# Mutations in a nanobody modelled against a Bacteroidota response regulatory domain

A helical phenylalanine, with an isoleucine and a leucine nearby, marked the binding site on the target, a response regulatory domain-containing protein from Bacteroidota. All structures and binding effects described here were computed, and none was measured.

Target sequence: MNARKKILVVDDNSIHLFLIQSILLDKNYDVTVADHPQKAVELVKQNEYHLIILDIMMPDMDGFQFLDFKNTLELNKNTPVIIVSAKTDSWSIKSAFDKGASDYITKPIENEIVVRKVRDILRKH

Starting nanobody: QVQLVESGGGLVQAGGSLRLSCAASGFTLSSYLAAWYRQAPGKEREWVAAISMKGGRTKYADSVKGRFTISRDNAKNTVYLQMNSLKPEDTAVYYCYVIGSKEYWGQGTQVTVSA

In silico complex, binder last:
């Protein structure tokens, strides 16, 4: 029996968090959510994840600051990260990849795109 | 034409109940997460309740937990908010909100709870 892939979703917008969680739970992933940066920091220090989905526009902590922190940890340094953002310009997307994102999802969040990008990343890792 | 139309608002005494409805037209609601927000005079719009696309998962703000119930009937393209044990602080304009491939807001329905 294969263990479910463990996914952490980080977003301070409770509706976006619930939407992504619901999409992924419907696909039988093991989903943990963090609604603020301090919770996400504690979770990645204590648990290994197969994927992190991260909103970069959080009021108390820049998502790139969280990504930098995650990359210092032995436990999750190699864990792929999908960035979620309302920004669609090529500079913002390029900047996310330059800073170590594995993929990028633009808002508004679409079920089929989330499912496909998560599946594709988990197949590679 | 795409619309979300709320109904069921009104004036009610504290301790009373109301049931809000949100009917979608021009699109199919079953692929959308649905939520209710509210906005009291002079305050920011705040989230109240949410329900997953298939209706199997619900989430509530702490201030309404145990008193409000969100539900949906995808066959009728409608979302509901059952509001029990209403308090004066529940007085607000209530907005239906859905998100999926797009996001849509309703125009709002007034709920007034008298002491």

Residues were numbered sequentially along each chain, without an antibody numbering scheme. Initially the target's F18 lay against binder L33, A50, R57 and K59. Binder Y37 and W47 covered target I15, L33 and I99 met target L19, and M53 rested on target S22 and I23. Binder R57 also touched target L25 and formed a salt bridge with D26. Each variant was compared with the parent sequence, the best design at that point.

## S31K

S31K, in CDR1, was predicted to be harmless but no improvement. Neither serine nor lysine contacted the target steadily, so the added charge apparently found no partner. The parent sequence stood.

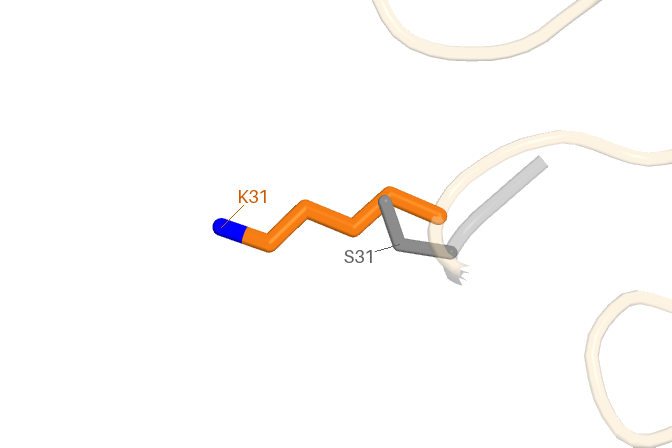
S31K, with no target residue near enough to draw; close-ups show old side chains in gray, new ones in orange and target residues in blue. Here and below, any dashes link polar atoms that lie close in one sampled model; the text follows the consensus of the predictions, so the two can differ.

## A50F and R57L

Together, the CDR2 mutations A50F and R57L were predicted to diminish binding greatly, and were discarded. Both original residues had touched target F18, and R57 had also reached L25 and D26. The variant could not be placed reliably on the target. Phenylalanine may have crowded F18, and leucine could not form a salt bridge, but these effects were not separated.

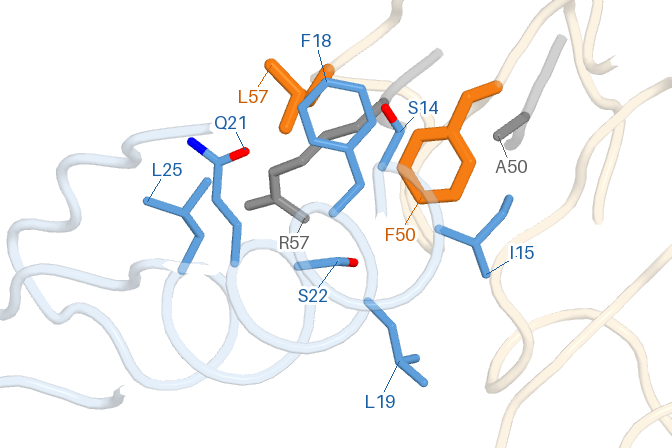
A50F and R57L near target F18, L19, S22 and L25.

## G56D and K102S

The variant combining G56D in CDR2 with K102S in CDR3 was a better predicted binder and became the parent sequence. Neither original residue had a steady target contact. S102 gained none, while D56 sat near the like-charged target D26, normally a liability. The contacts did not explain the gain, and neither mutation could be credited alone.

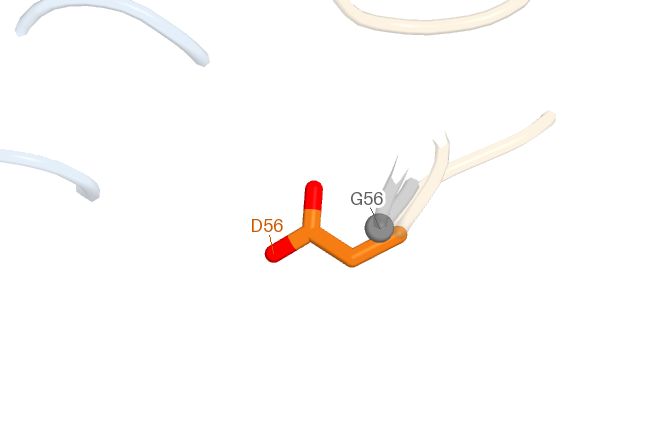
G56D, with no target residue within drawing range.

## S31K with D56 and S102 present

On the new parent sequence, S31K was computed to be neutral and was not kept. The lysine formed a backbone hydrogen bond to target N111, where serine had made no steady contact. Such a bond does not require a lysine side chain.

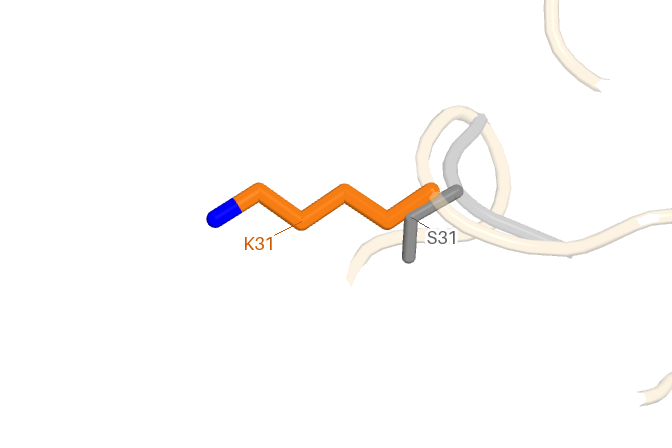
S31K, with no target residue close enough to appear.

## L33R and I99Q

Pairing L33R in CDR1 with I99Q in CDR3 gave a much poorer predicted binder, which was dropped. Both original side chains had packed against target L19, and L33 against F18 too. No dependable binding arrangement emerged afterwards, plausibly because charged and polar groups are costly to bury against a hydrophobic patch.

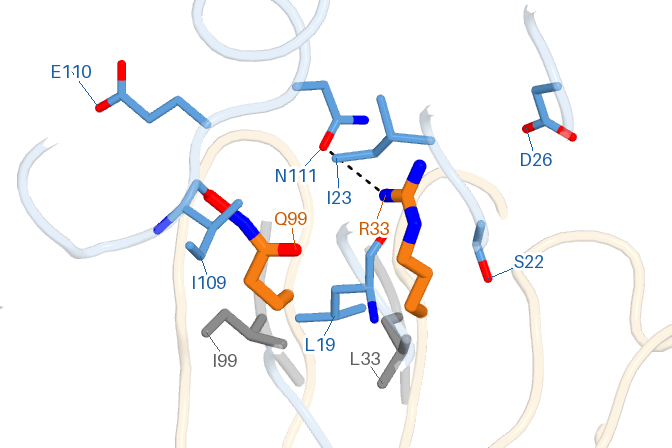
L33R and I99Q with target residues including L19, S22 and I23.

## R57F and K59D

R57F with K59D, both in CDR2, was expected to hurt considerably and was rejected. F57 still touched target F18 and L25, and D59 still touched F18, but the D26 salt bridge disappeared. Binder L33 gained contact with target I15, whereas W47 lost target S14, and M53 lost S22 and I23. Removing positive charge near D26 and shifting the packing may both have contributed.

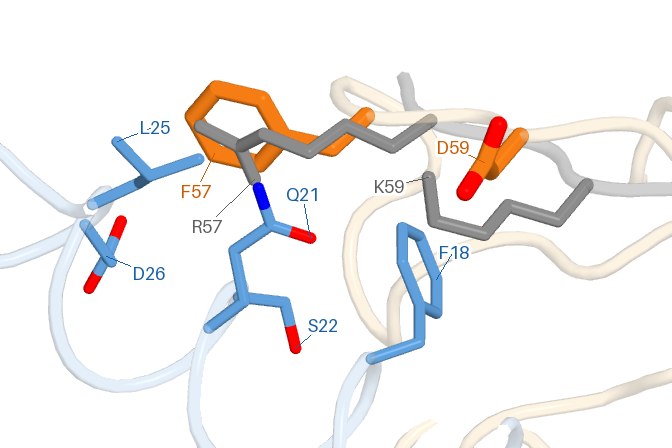
R57F and K59D beside target F18, Q21, S22, L25 and D26.

## M53R

The CDR2 mutation M53R was computed to be unfavorable and was not retained. Arginine formed a salt bridge with target D26 and both packed against and hydrogen-bonded to N111. However, the methionine's packing on S22 and I23 was gone, and binder W47 lost target S14. The new polar contacts apparently did not repay the lost packing.

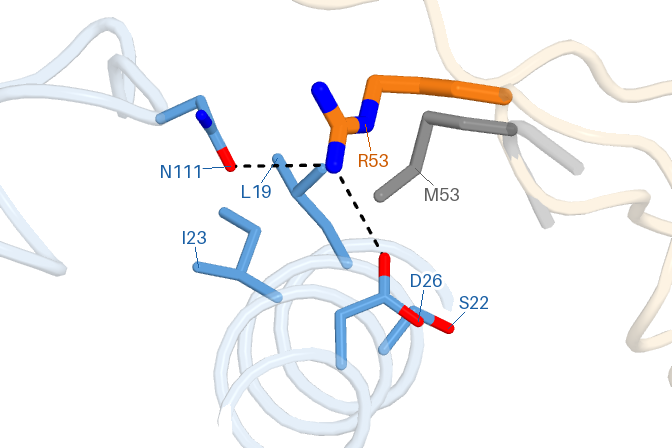
M53R among target L19, S22, I23, D26 and N111.

## S52R

Predicted binding was diminished by S52R in CDR2, so serine stayed. It had only grazed target F18 and S22. Arginine packed on both, hydrogen-bonded to the S22 backbone and formed a salt bridge with D26. Meanwhile, binder R57 lost its own bridge to D26, and binder D56 no longer lay near that residue. The new arginine seemed to displace an existing interaction.

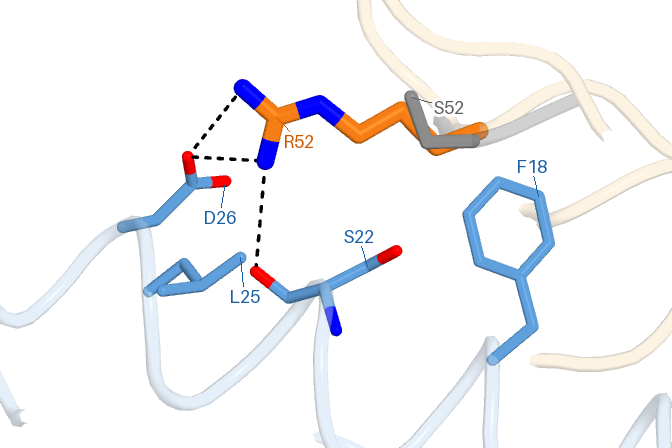
S52R facing target F18, S22, L25 and D26.

## L33M and S52N

L33M in CDR1 and S52N in CDR2 were jointly predicted to be very harmful and were set aside. M33 kept the leucine's contacts with target F18 and L19, and N52 packed on F18, which serine had only brushed. Binder M53, however, lost target S22 and I23. Either mutation might have disturbed that neighboring packing.

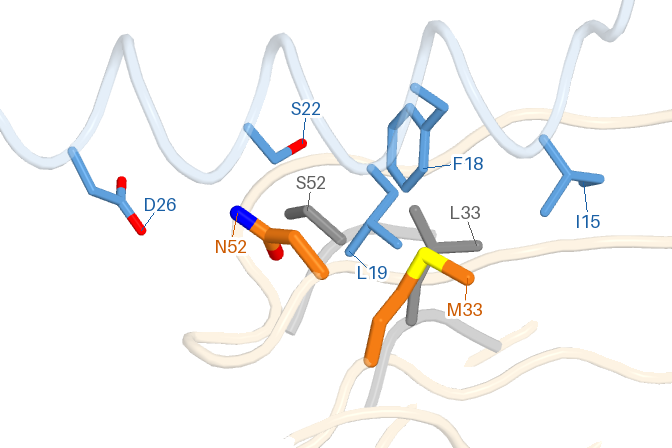
L33M and S52N near target I15, F18, L19, S22 and D26.

## S101G

S101G, in CDR3, was predicted to boost binding and entered the parent sequence. Serine had by then only skimmed target E110, and glycine lightly touched P108, I109 and E110. The adjacent binder G100 gained a backbone-to-backbone hydrogen bond with target N111. Glycine's small size and flexibility probably helped the binder loop settle against the target.

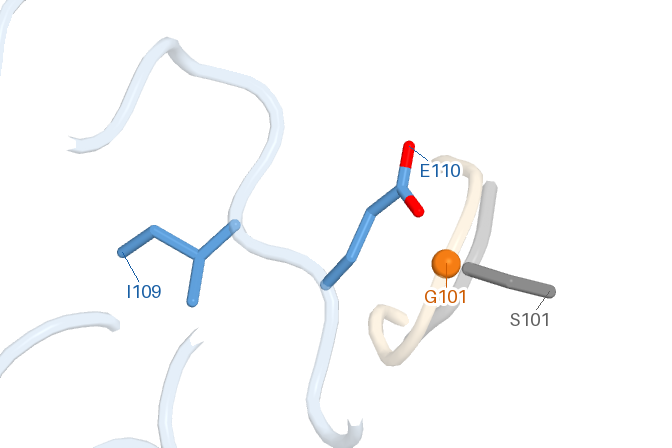
S101G next to target I109 and E110.

## S52E and G101L

Combining S52E in CDR2 with G101L in CDR3 was computed to be strongly unfavorable, leaving the parent sequence unchanged. E52 packed more fully than serine on target F18 and S22 but brought negative charge near D26, while binder D56 no longer sat near it. L101 kept only a faint contact with target E110, losing P108 and I109. Repulsion or a poorer loop fit could have been responsible.

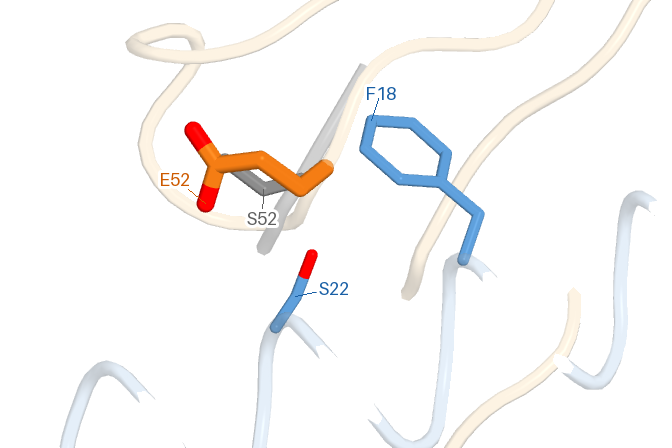
S52E beside target F18 and S22.

## G101N

G101N, in CDR3, yielded a poorer predicted binder and was discarded. Asparagine replaced glycine's light contacts with hydrogen bonds to target E112 and the N111 backbone, but binder G100 lost its backbone bond to N111. The exchange suggested that loop placement mattered more than added polar contacts.

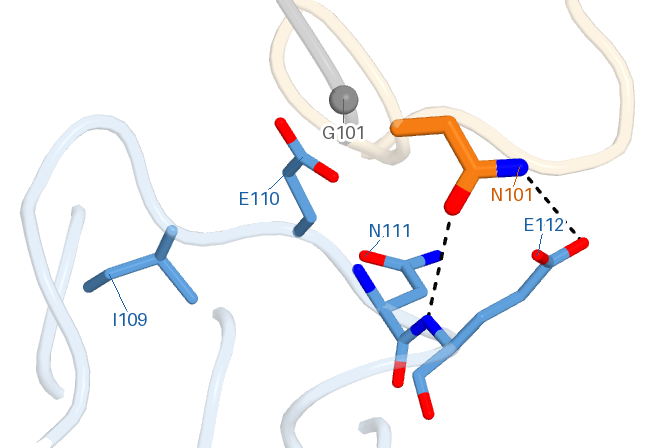
G101N with target I109, E110, N111 and E112.

## G101A

At the same position, G101A was expected to hurt and was not adopted. Alanine grazed only target E110, and the bond between binder G100 and target N111 was again lost. Even a methyl group seemed enough to alter how the loop lay.

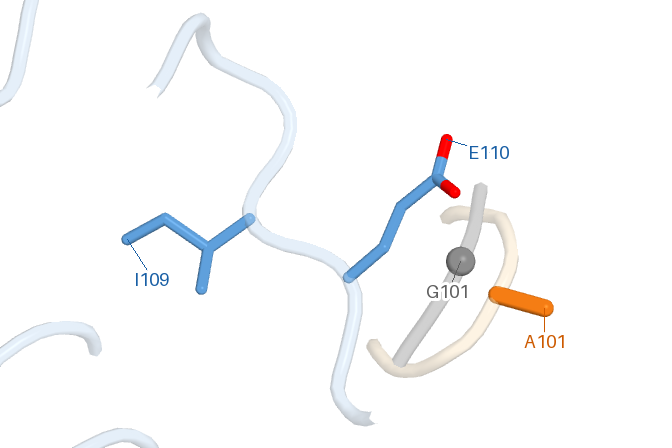
G101A alongside target I109 and E110.

## G100K

The CDR3 mutation G100K was predicted to diminish binding sharply, so glycine remained. Lysine lost the backbone bond to target N111 and made only glancing contact with I109 and E110, while binder W47 lost target S14. A long side chain probably prevented the close backbone approach.

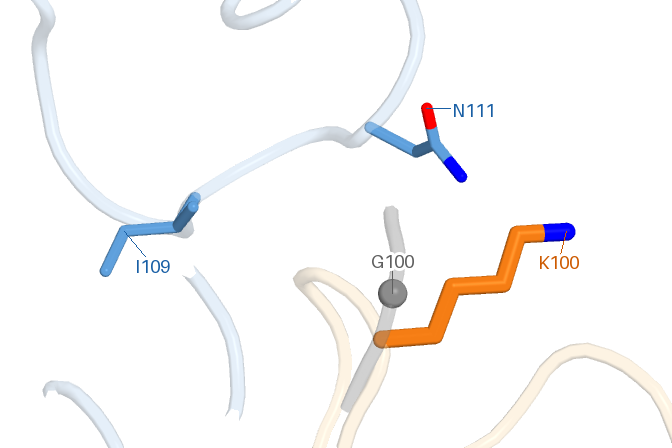
G100K near target I109 and N111.

## I51P and G101K

A far poorer predicted binder resulted from I51P in CDR2 with G101K in CDR3, and it was dropped. I51 had lightly touched target F18, and G101 the P108 to E110 loop. The variant's position on the target was uncertain. Proline may have distorted the strand leading into CDR2, or lysine may have hindered CDR3.

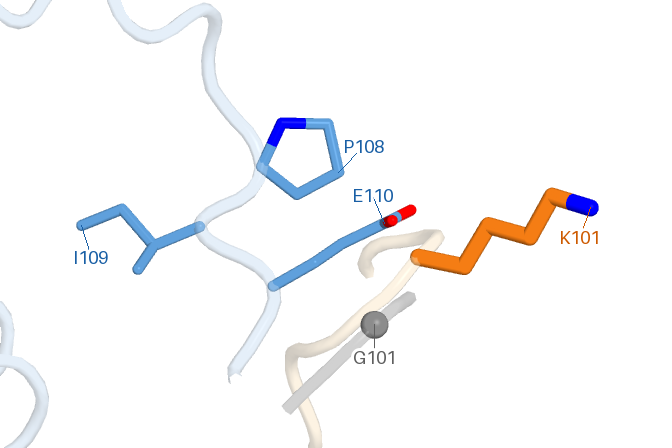
G101K by target P108, I109 and E110.

## S31R and G100F

S31R in CDR1 plus G100F in CDR3 was predicted to be highly harmful and was rejected. In this parent sequence, both original residues made backbone hydrogen bonds to target N111. Both bonds gave way, with R31 forming a salt bridge to target E112 and F100 packing on N111. This was consistent with bulk being unwelcome at position 100, although R31 could have contributed.

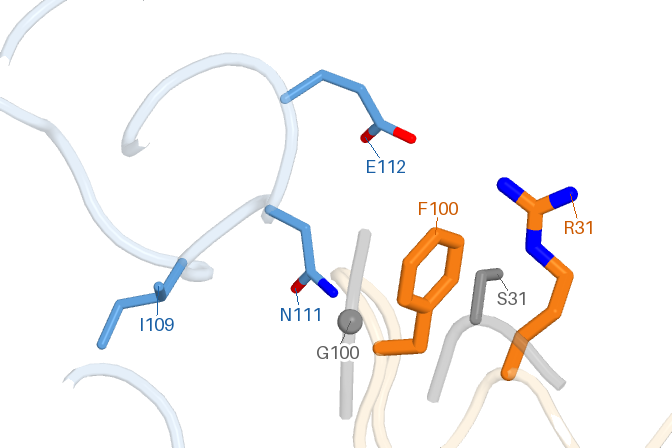
S31R and G100F around target I109, N111 and E112.

## E103K

E103K, in CDR3, was computed to be unfavorable and was not kept. Glutamate had packed on target P108, whereas lysine made no steady contact. Binder Y37 also lost target I15, and W47 lost S14, suggesting that the charge reversal shifted the framework's seating.

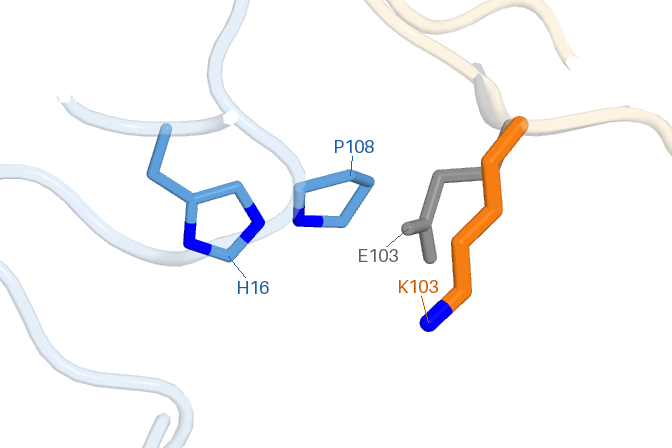
E103K near target H16 and P108.

## The resulting design

The best design carried G56D, S101G and K102S. It was a far better predicted binder than the starting nanobody, and its interface was modelled with confidence.

Final sequence: QVQLVESGGGLVQAGGSLRLSCAASGFTLSSYLAAWYRQAPGKEREWVAAISMKGDRTKYADSVKGRFTISRDNAKNTVYLQMNSLKPEDTAVYYCYVIGGSEYWGQGTQVTVSA

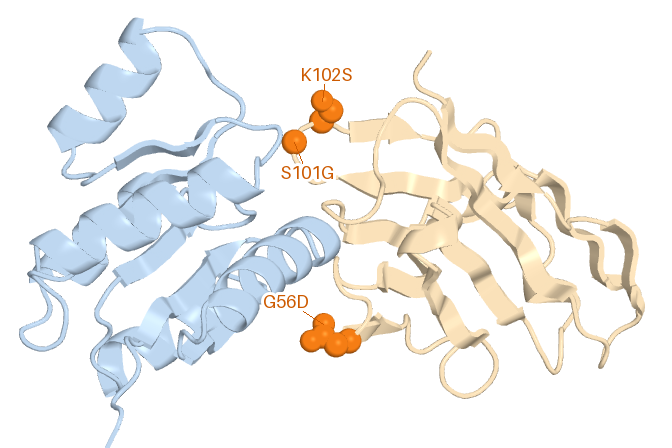
The final complex, with the target pale blue, the binder pale orange and side chains differing from the start as orange spheres.

## What the target asked of a binder

The predictions favored hydrophobic and aromatic cover for the target's helical face: binder Y37, W47 and Y97 on I15, L33 and I99 on L19, and M53 on S22 and I23. Target F18 was accommodated by L33, a small A50 and the long side chains of R57 and K59, with R57 also pairing with target D26. A small serine suited binder position 52.

Around target P108 to N111, the predictions favored glycines at binder positions 100 and 101, backbone hydrogen bonds from S31 and G100 to N111, and E103 against P108. D56 and S102 were favored as a pair, for unclear reasons.

The computed outcomes argued against larger residues at 100 or 101, arginine at 52 or 53, and lysine at 103. Paired mutations also cautioned against polar replacements over target L19 and against removing R57. New salt bridges and hydrogen bonds were not predicted to pay when they cost existing packing, backbone bonds or charge pairing.